# Substitutions in an antibody Fv against a DUF6894 domain-containing protein

The target was a DUF6894 domain-containing protein from Sphingomonadales: MPRYYFNVCCDRFEATDVVGEYCRDRTAAHQEALRAARAIVRKQLSAEELPQRGWIEVEDERHRTILRVPLRSVAY

The starting Fv, with heavy (HC) and light (LC) chains each numbered sequentially, was: VH: EVKLVESGGGLVKPGGSLKLSCAASGFIFGFFRMSWVRQTPEKRLEWVVSISVTWKTNYLDSVKGRFTVSRDNARNILYLQMTSLRSEDTAMYFCARPRGRSRRSKNYSDVWGAGTSVTVSS VL: DVLMTQTPLSLPVSLGDQASISCRSSQTLLHGGGNNRLDWFLQKPGQSPKLLIYKASNRDSGVPDRFSGSGSGTDFTLKISRVEAEDLGVYYCFQYYKMTRTFGGGTKLEIK

Backbone model:
Amino acid sequence: MPRYYFNVCCDRFEATDVVGEYCRDRTAAHQEALRAARAIVRKQLSAEELPQRGWIEVEDERHRTILRVPLRSVAY
Amino acid sequence: EVKLVESGGGLVKPGGSLKLSCAASGFIFGFFRMSWVRQTPEKRLEWVVSISVTWKTNYLDSVKGRFTVSRDNARNILYLQMTSLRSEDTAMYFCARPRGRSRRSKNYSDVWGAGTSVTVSS
Amino acid sequence: DVLMTQTPLSLPVSLGDQASISCRSSQTLLHGGGNNRLDWFLQKPGQSPKLLIYKASNRDSGVPDRFSGSGSGTDFTLKISRVEAEDLGVYYCFQYYKMTRTFGGGTKLEIK
């Protein structure tokens, strides 16, 4: 099962995922990134700050960025 | 200033329960995986559990079914509910945040609390 | 799971000496993309553990140049070129190649 890394990023910093998670494939990793984005938007920061400033970067096992999910894309 | 402060440790009999708390400040708590790490009296370190930003968890095998990690991102608190405690659970319990990276400056170092002591004894 | 073996268990030194600590894993820690999932932590007396070296050879922010990490696969070494009093404590290697992450048993660096 492939391992993917889910970095939480904004203009000023990146919370690097040094642990990663096993996902069946790229489609599953995309769904996990959406879940992470929704959890952050709904439970962590005000909507005024998050939708403008952040995204999830998904990396494959070689640490190549394969997906980006803007936090603003899941705000509703 | 980035800070983690653990609480809730104590002396408990085998089979007992404790709930540990870790208060976080100085960083965006919901952006990070968080972990509990324990240090035994013999100074052995054990990674007890981690919890992701989506509440996905990975437990040390010996604590599965007895320990439950949770997080309250609105209050910036990490919890560890411990039940069915055994003598081998005696340790200093640390709350830990992994390193991060700044796009404008140096890397953010890992952060550990000072720990809270748990003693399981008859 | 991955067994991490550190040697020596205790390392008495004089200030200014070179110190060398070994860590061996029961399986390769070399990940695709060419990096090793091996970190080193230092726990100074009375303190919590703190990251020292990540990915086998990268010093964390603020770590002096006298610390260097090397090795790959299953064999890793931490060297301190000139030991200072602030370097005393217990050094742990740590693998995160598997989701079941494990620490080595620790090496206590102490003054003779």

Every structure here, and every verdict on whether binding rose, fell or held, was computed rather than measured.

## HC R33V and LC M99Y

The first mutant, HC R33V with LC M99Y, was far less likely to bind than the starting design, by the model. HC R33 had formed salt bridges with target D17 and E21, while LC M99 lay against target R3, V19, G20 and Y22. Valine could not replace that charge, and tyrosine may have fitted poorly, but the mutant could not be placed reliably. The start remained the working design.

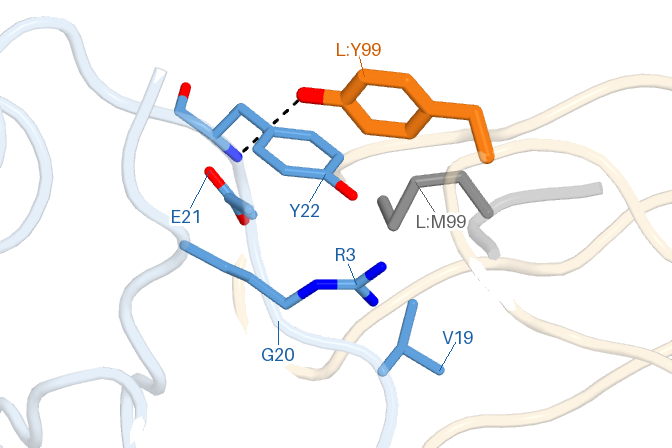
LC M99Y beside target R3, V19, G20 and Y22, with the old side chain gray, the new one orange and target residues blue. Each close-up shows one of several predicted models, with close polar atoms joined by dashes; the discussion ignores those that don't recur across predictions.

## HC I28A, F31S and S102N

HC I28A, F31S and S102N lowered the predicted likelihood of binding. In CDR-H1, I28 and F31 had covered a hydrophobic patch around target F13 and L45, with F31 also reaching target V8, I40 and L50. HC S102 had only grazed the surface. No dependable structure emerged, but stripping away that nonpolar cover was a plausible cause.

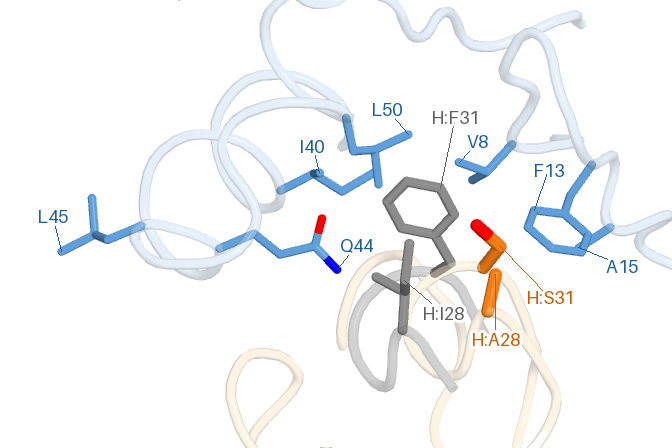
HC F31S and I28A near target V8, F13, I40, L45 and L50.

## HC G30P and T54E

With HC G30P and T54E, the model again found binding less likely. HC T54 had hydrogen-bonded to target E32 and rested on R35 and A36 in the same helix. Glutamate may have been repelled by target E32, or proline may have strained CDR-H1; the modelled complex was too uncertain to say.

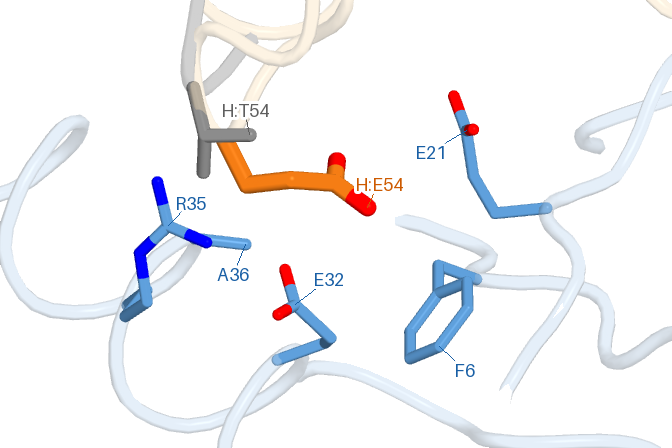
HC T54E beside target E21, E32, R35 and A36.

## HC K56A and R104K

HC K56A with R104K left the predicted chance of binding about the same. Alanine gave up the lysine's salt bridges to target E21 and E32, though it still touched E21, and HC position 104 stayed peripheral. Those lysine bridges therefore seemed dispensable here. The pair was not kept.

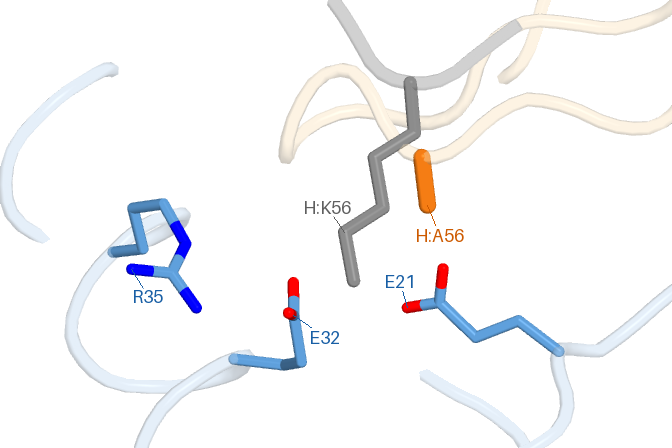
HC K56A with target E21, E32 and R35.

## HC F29W and G30A

Next came HC F29W and G30A, about as likely to bind as the working design, by the model, and not adopted. Neither aromatic residue at HC position 29 made lasting contact with the target, and the alanine merely brushed target I40. The added bulk apparently found little to hold.

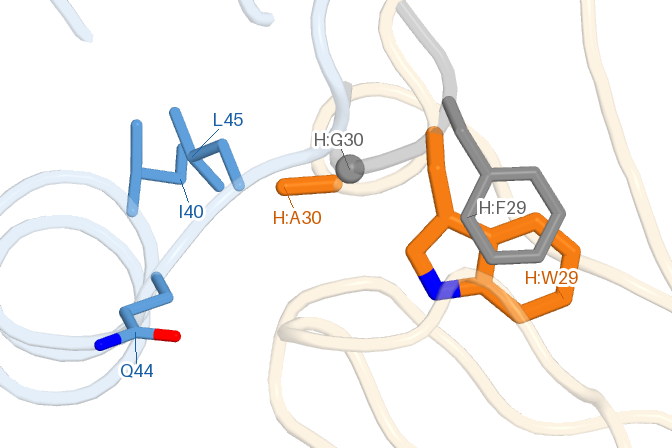
HC G30A and F29W near target I40, Q44 and L45.

## HC R33P and R104K, LC R37N

The model rated HC R33P and R104K with LC R37N less likely to bind, and could not settle on a complex. Proline removed the arginine that paired with target D17 and E21, while the LC substitution replaced a hydrogen-bond partner of target Y5 and H63. Since HC R104K had been tolerated earlier, suspicion fell on these two.

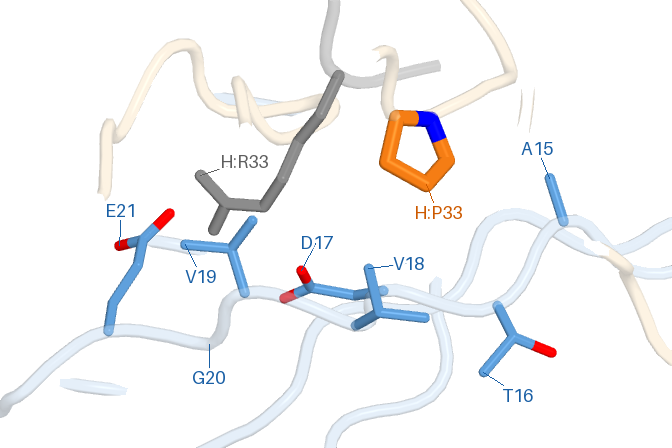
HC R33P facing target D17, V19, G20 and E21.

## HC T54E and R101L, LC G32N

HC T54E returned alongside HC R101L and LC G32N, and binding was predicted to be less likely. The latter two positions had made only glancing contacts. With no trustworthy structure the cause stayed open, although an acid beside target E32 was shared with the earlier HC T54E mutant.

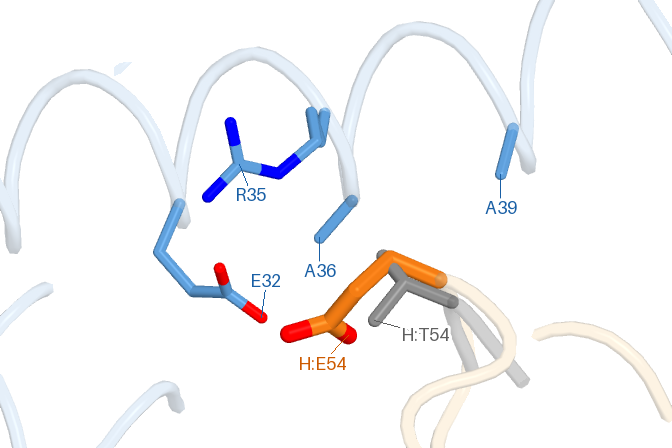
HC T54E against target E32, R35, A36 and A39.

## HC R33F and S52G

Combining HC R33F with S52G made binding less likely in the model and left the binder's position unresolved. HC S52 had scarcely reached target E21. Phenylalanine offered bulk, but neither the arginine's charge nor its hydrogen bond to the target G20 backbone. Valine, proline and phenylalanine together pointed to a need for arginine, although none was tested alone.

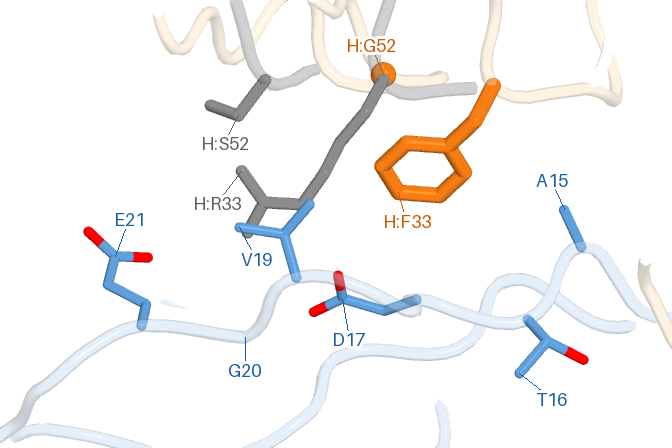
HC R33F and S52G near target D17, V19, G20 and E21.

## HC S102N and LC R37A

HC S102N with LC R37A was more likely to bind, by the model, and became the working design. The contacts did not explain why. Asparagine skimmed target R12 and F13 just as serine had, and alanine gave up hydrogen bonds to target Y5 and H63. Those bonds were evidently not essential.

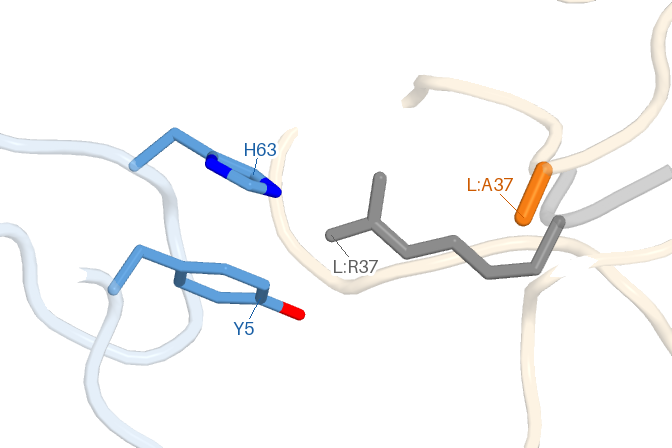
LC R37A beside target Y5 and H63.

## HC F32W and G100P, LC Y96H

Against this new working design, HC F32W and G100P with LC Y96H reduced the computed likelihood of binding. Tryptophan lost contact with target F13, and histidine loosened the contact with target V18. Proline met target T16, but HC R101 and R103 lost backbone hydrogen bonds to target E14 and R12, respectively, suggesting that CDR-H3 had shifted unfavorably.

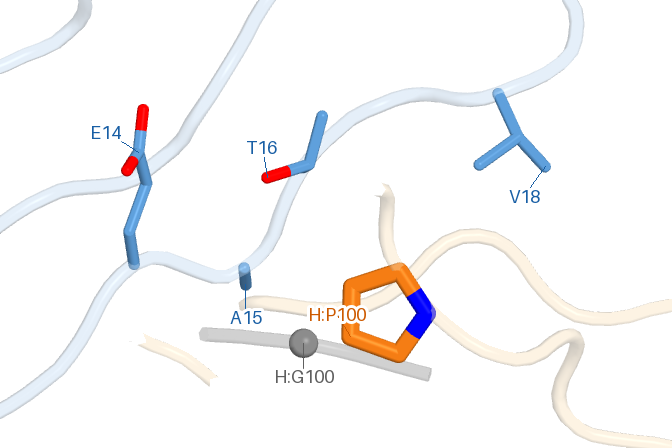
HC G100P alongside target E14, A15, T16 and V18.

## HC F31I and K56Q

The mutant carrying HC F31I and K56Q came out of the model less likely to bind. Isoleucine kept target V8, F13 and I40 and added A15, but no longer reached C10 or L71. Glutamine lost the salt bridge to target E32. Because alanine had been tolerated at HC position 56, the missing aromatic ring seemed the likelier cause.

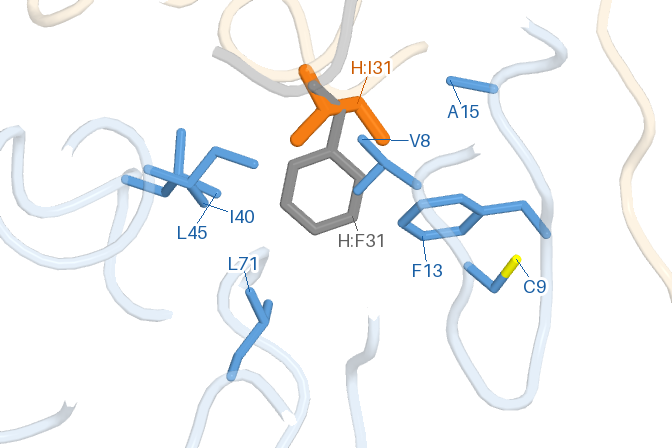
HC F31I among target V8, F13, A15, I40 and L71.

## HC Y108F and LC R101K

HC Y108F and LC R101K made little difference to the modelled chance of binding and were not carried forward. Phenylalanine settled against target F13, and lysine lay on target V19 as arginine had. Both preserved the side chain's character, which probably accounted for the tolerance.

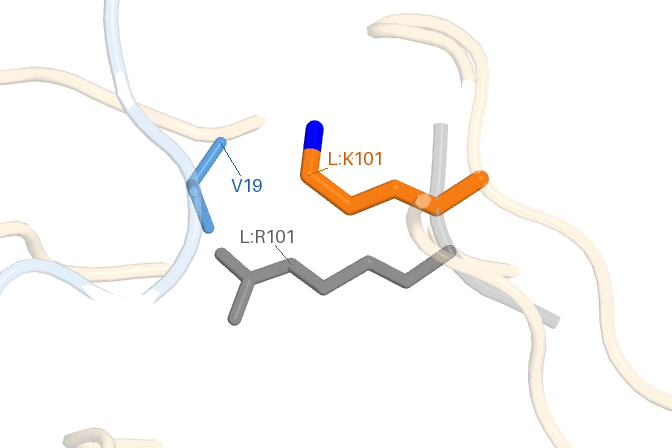
LC R101K next to target V19.

## HC V53I and LC G32L

With HC V53I and LC G32L, the model judged binding more likely, and both joined the working design. Isoleucine kept the contact with target A36, while leucine supplied a side chain that leaned on target E61. Elsewhere, HC I28, G30 and N76 gained contacts with target Q44. A closer fit may have outweighed the lost hydrogen bond between LC H31 and target Y5.

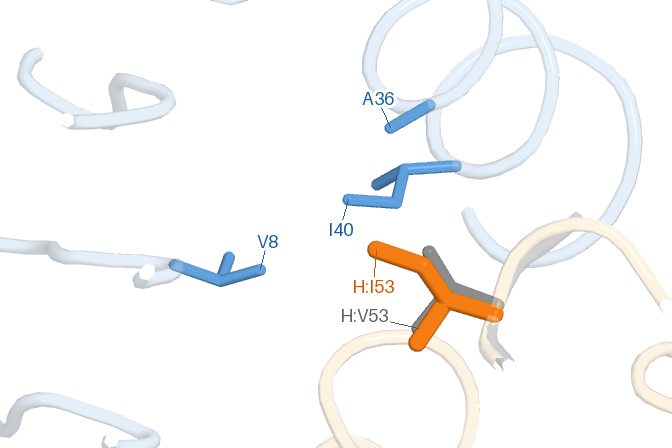
HC V53I near target V8, A36 and I40.

## HC G100S, LC L32K and M99I

HC G100S with LC L32K and M99I was predicted to be less likely to bind. Serine gained a hydrogen bond to the target T16 backbone, and lysine a salt bridge to target E61. However, isoleucine lost methionine's contacts with target V19 and G20, and HC N76 and R103 lost hydrogen bonds. The new polar contacts apparently did not make up the difference.

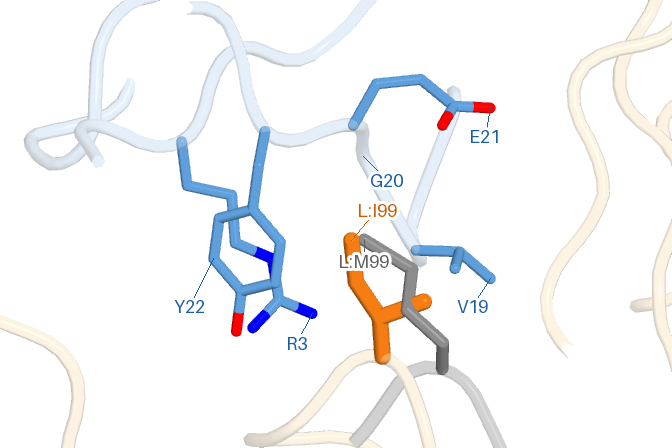
LC M99I beside target R3, V19, G20, E21 and Y22.

## HC T54L and LC R101K

Binding became less likely, by the model, with HC T54L and LC R101K. Leucine still lay along target E32, R35 and A36 but could not hydrogen-bond to E32, and HC R103 lost contacts with target D11 and R12. The lysine kept target V19 and had been tolerated before, so the loss of threonine was the stronger suspect.

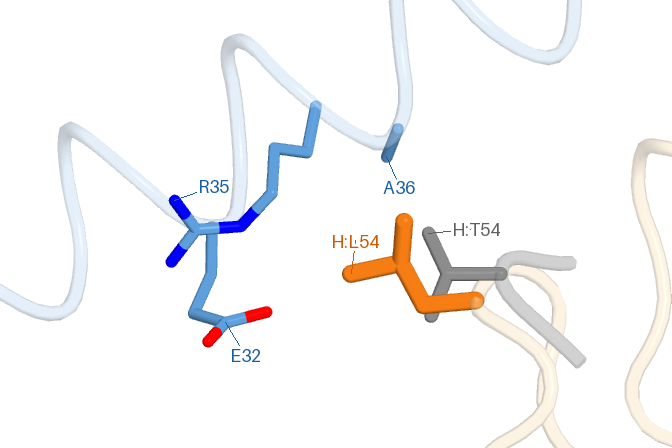
HC T54L against target E32, R35 and A36.

## HC R99K and LC Y96W

HC R99K and LC Y96W made binding far less likely in the prediction. HC position 99 stayed marginal to the interface. Tryptophan lost the tyrosine's contact with target V18, although its backbone bonded to target R3, and HC R101 lost its backbone bond to target E14. The larger ring may have disturbed neighboring loops, but the contacts hardly explained so large a drop.

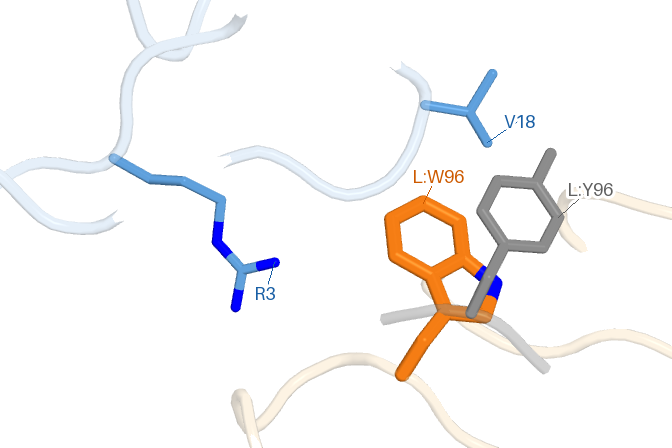
LC Y96W with target R3 and V18.

## HC K56R and R101E, LC H31D

The model found HC K56R and R101E with LC H31D more likely to bind, and all three entered the working design. HC R56 bridged both target E21 and E32 and bonded to the target Y22 backbone, despite the like charge of target R35 nearby. HC E101 exchanged the old bonds to target E14 for a backbone hydrogen bond to T16, while HC R103 gained bonds to target E14 and E57. LC D31 hydrogen-bonded to target H63. No single substitution could be credited.

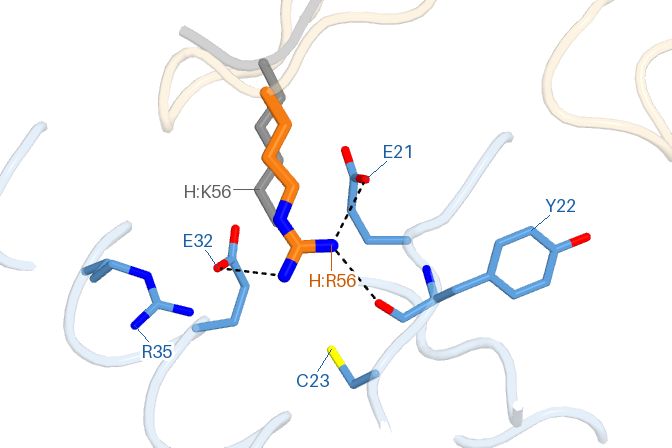
HC K56R among target E21, Y22, E32 and R35.

## HC T54R and LC G33E

HC T54R with LC G33E was far less likely to bind, by the model, and gave no reliable complex. Arginine might have paired with target E32, but it also brought bulk and positive charge toward target R35. Glutamate replaced a glycine near target E61. Crowding or repulsion at either site could have been responsible.

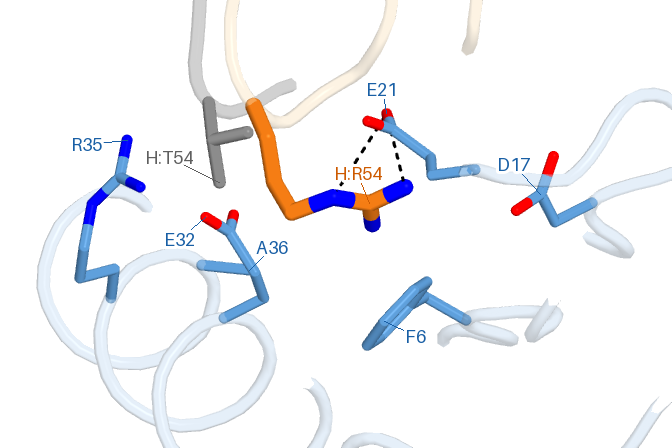
HC T54R near target E21, E32, R35 and A36.

## What the predictions favored

The best design carried HC V53I, K56R, R101E and S102N with LC H31D, G32L and R37A. By the model, it was far more likely to bind than the start, with a confidently predicted interface.

Its sequence was: VH: EVKLVESGGGLVKPGGSLKLSCAASGFIFGFFRMSWVRQTPEKRLEWVVSISITWRTNYLDSVKGRFTVSRDNARNILYLQMTSLRSEDTAMYFCARPRGENRRSKNYSDVWGAGTSVTVSS VL: DVLMTQTPLSLPVSLGDQASISCRSSQTLLDLGGNNALDWFLQKPGQSPKLLIYKASNRDSGVPDRFSGSGSGTDFTLKISRVEAEDLGVYYCFQYYKMTRTFGGGTKLEIK

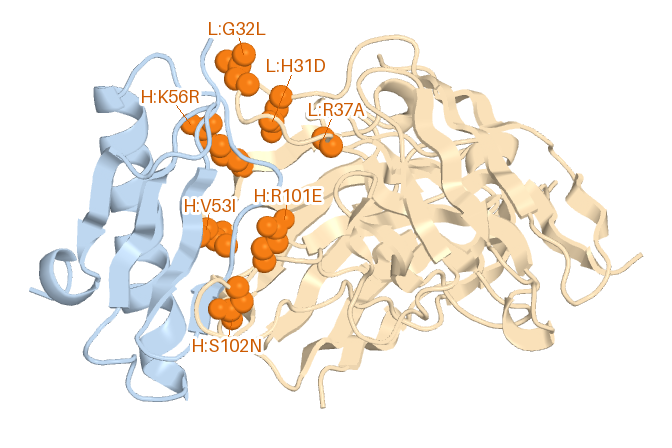
The whole final complex, with the target pale blue, the binder pale orange and side chains that differ from the start as orange spheres.

The predictions favored positive side chains facing the target's acidic patches: HC R33 at target D17 and E21, HC R56 at E21 and E32, and HC R103 and R104 around E14, with R103 also reaching target E57 and E59. Positive charge was not needed everywhere, since the best design did without arginine at HC 101 and LC 37.

They also favored aromatic rings at HC 31 and 32 over target F13 and its hydrophobic neighbors, and an aliphatic residue at HC 53 beside a small hydrogen-bonding threonine at HC 54 on the target helix. On the light chain, they favored Y96 and M99 along the target loop from V18 to Y22, with LC D31 and L32 facing target H63 and E61.

Because substitutions came in groups, the cautions remained inferences. The predictions argued against replacing HC R33, shrinking HC F31, putting charge or bulk at HC 54, giving HC G100 a side chain, or exchanging LC Y96 or M99.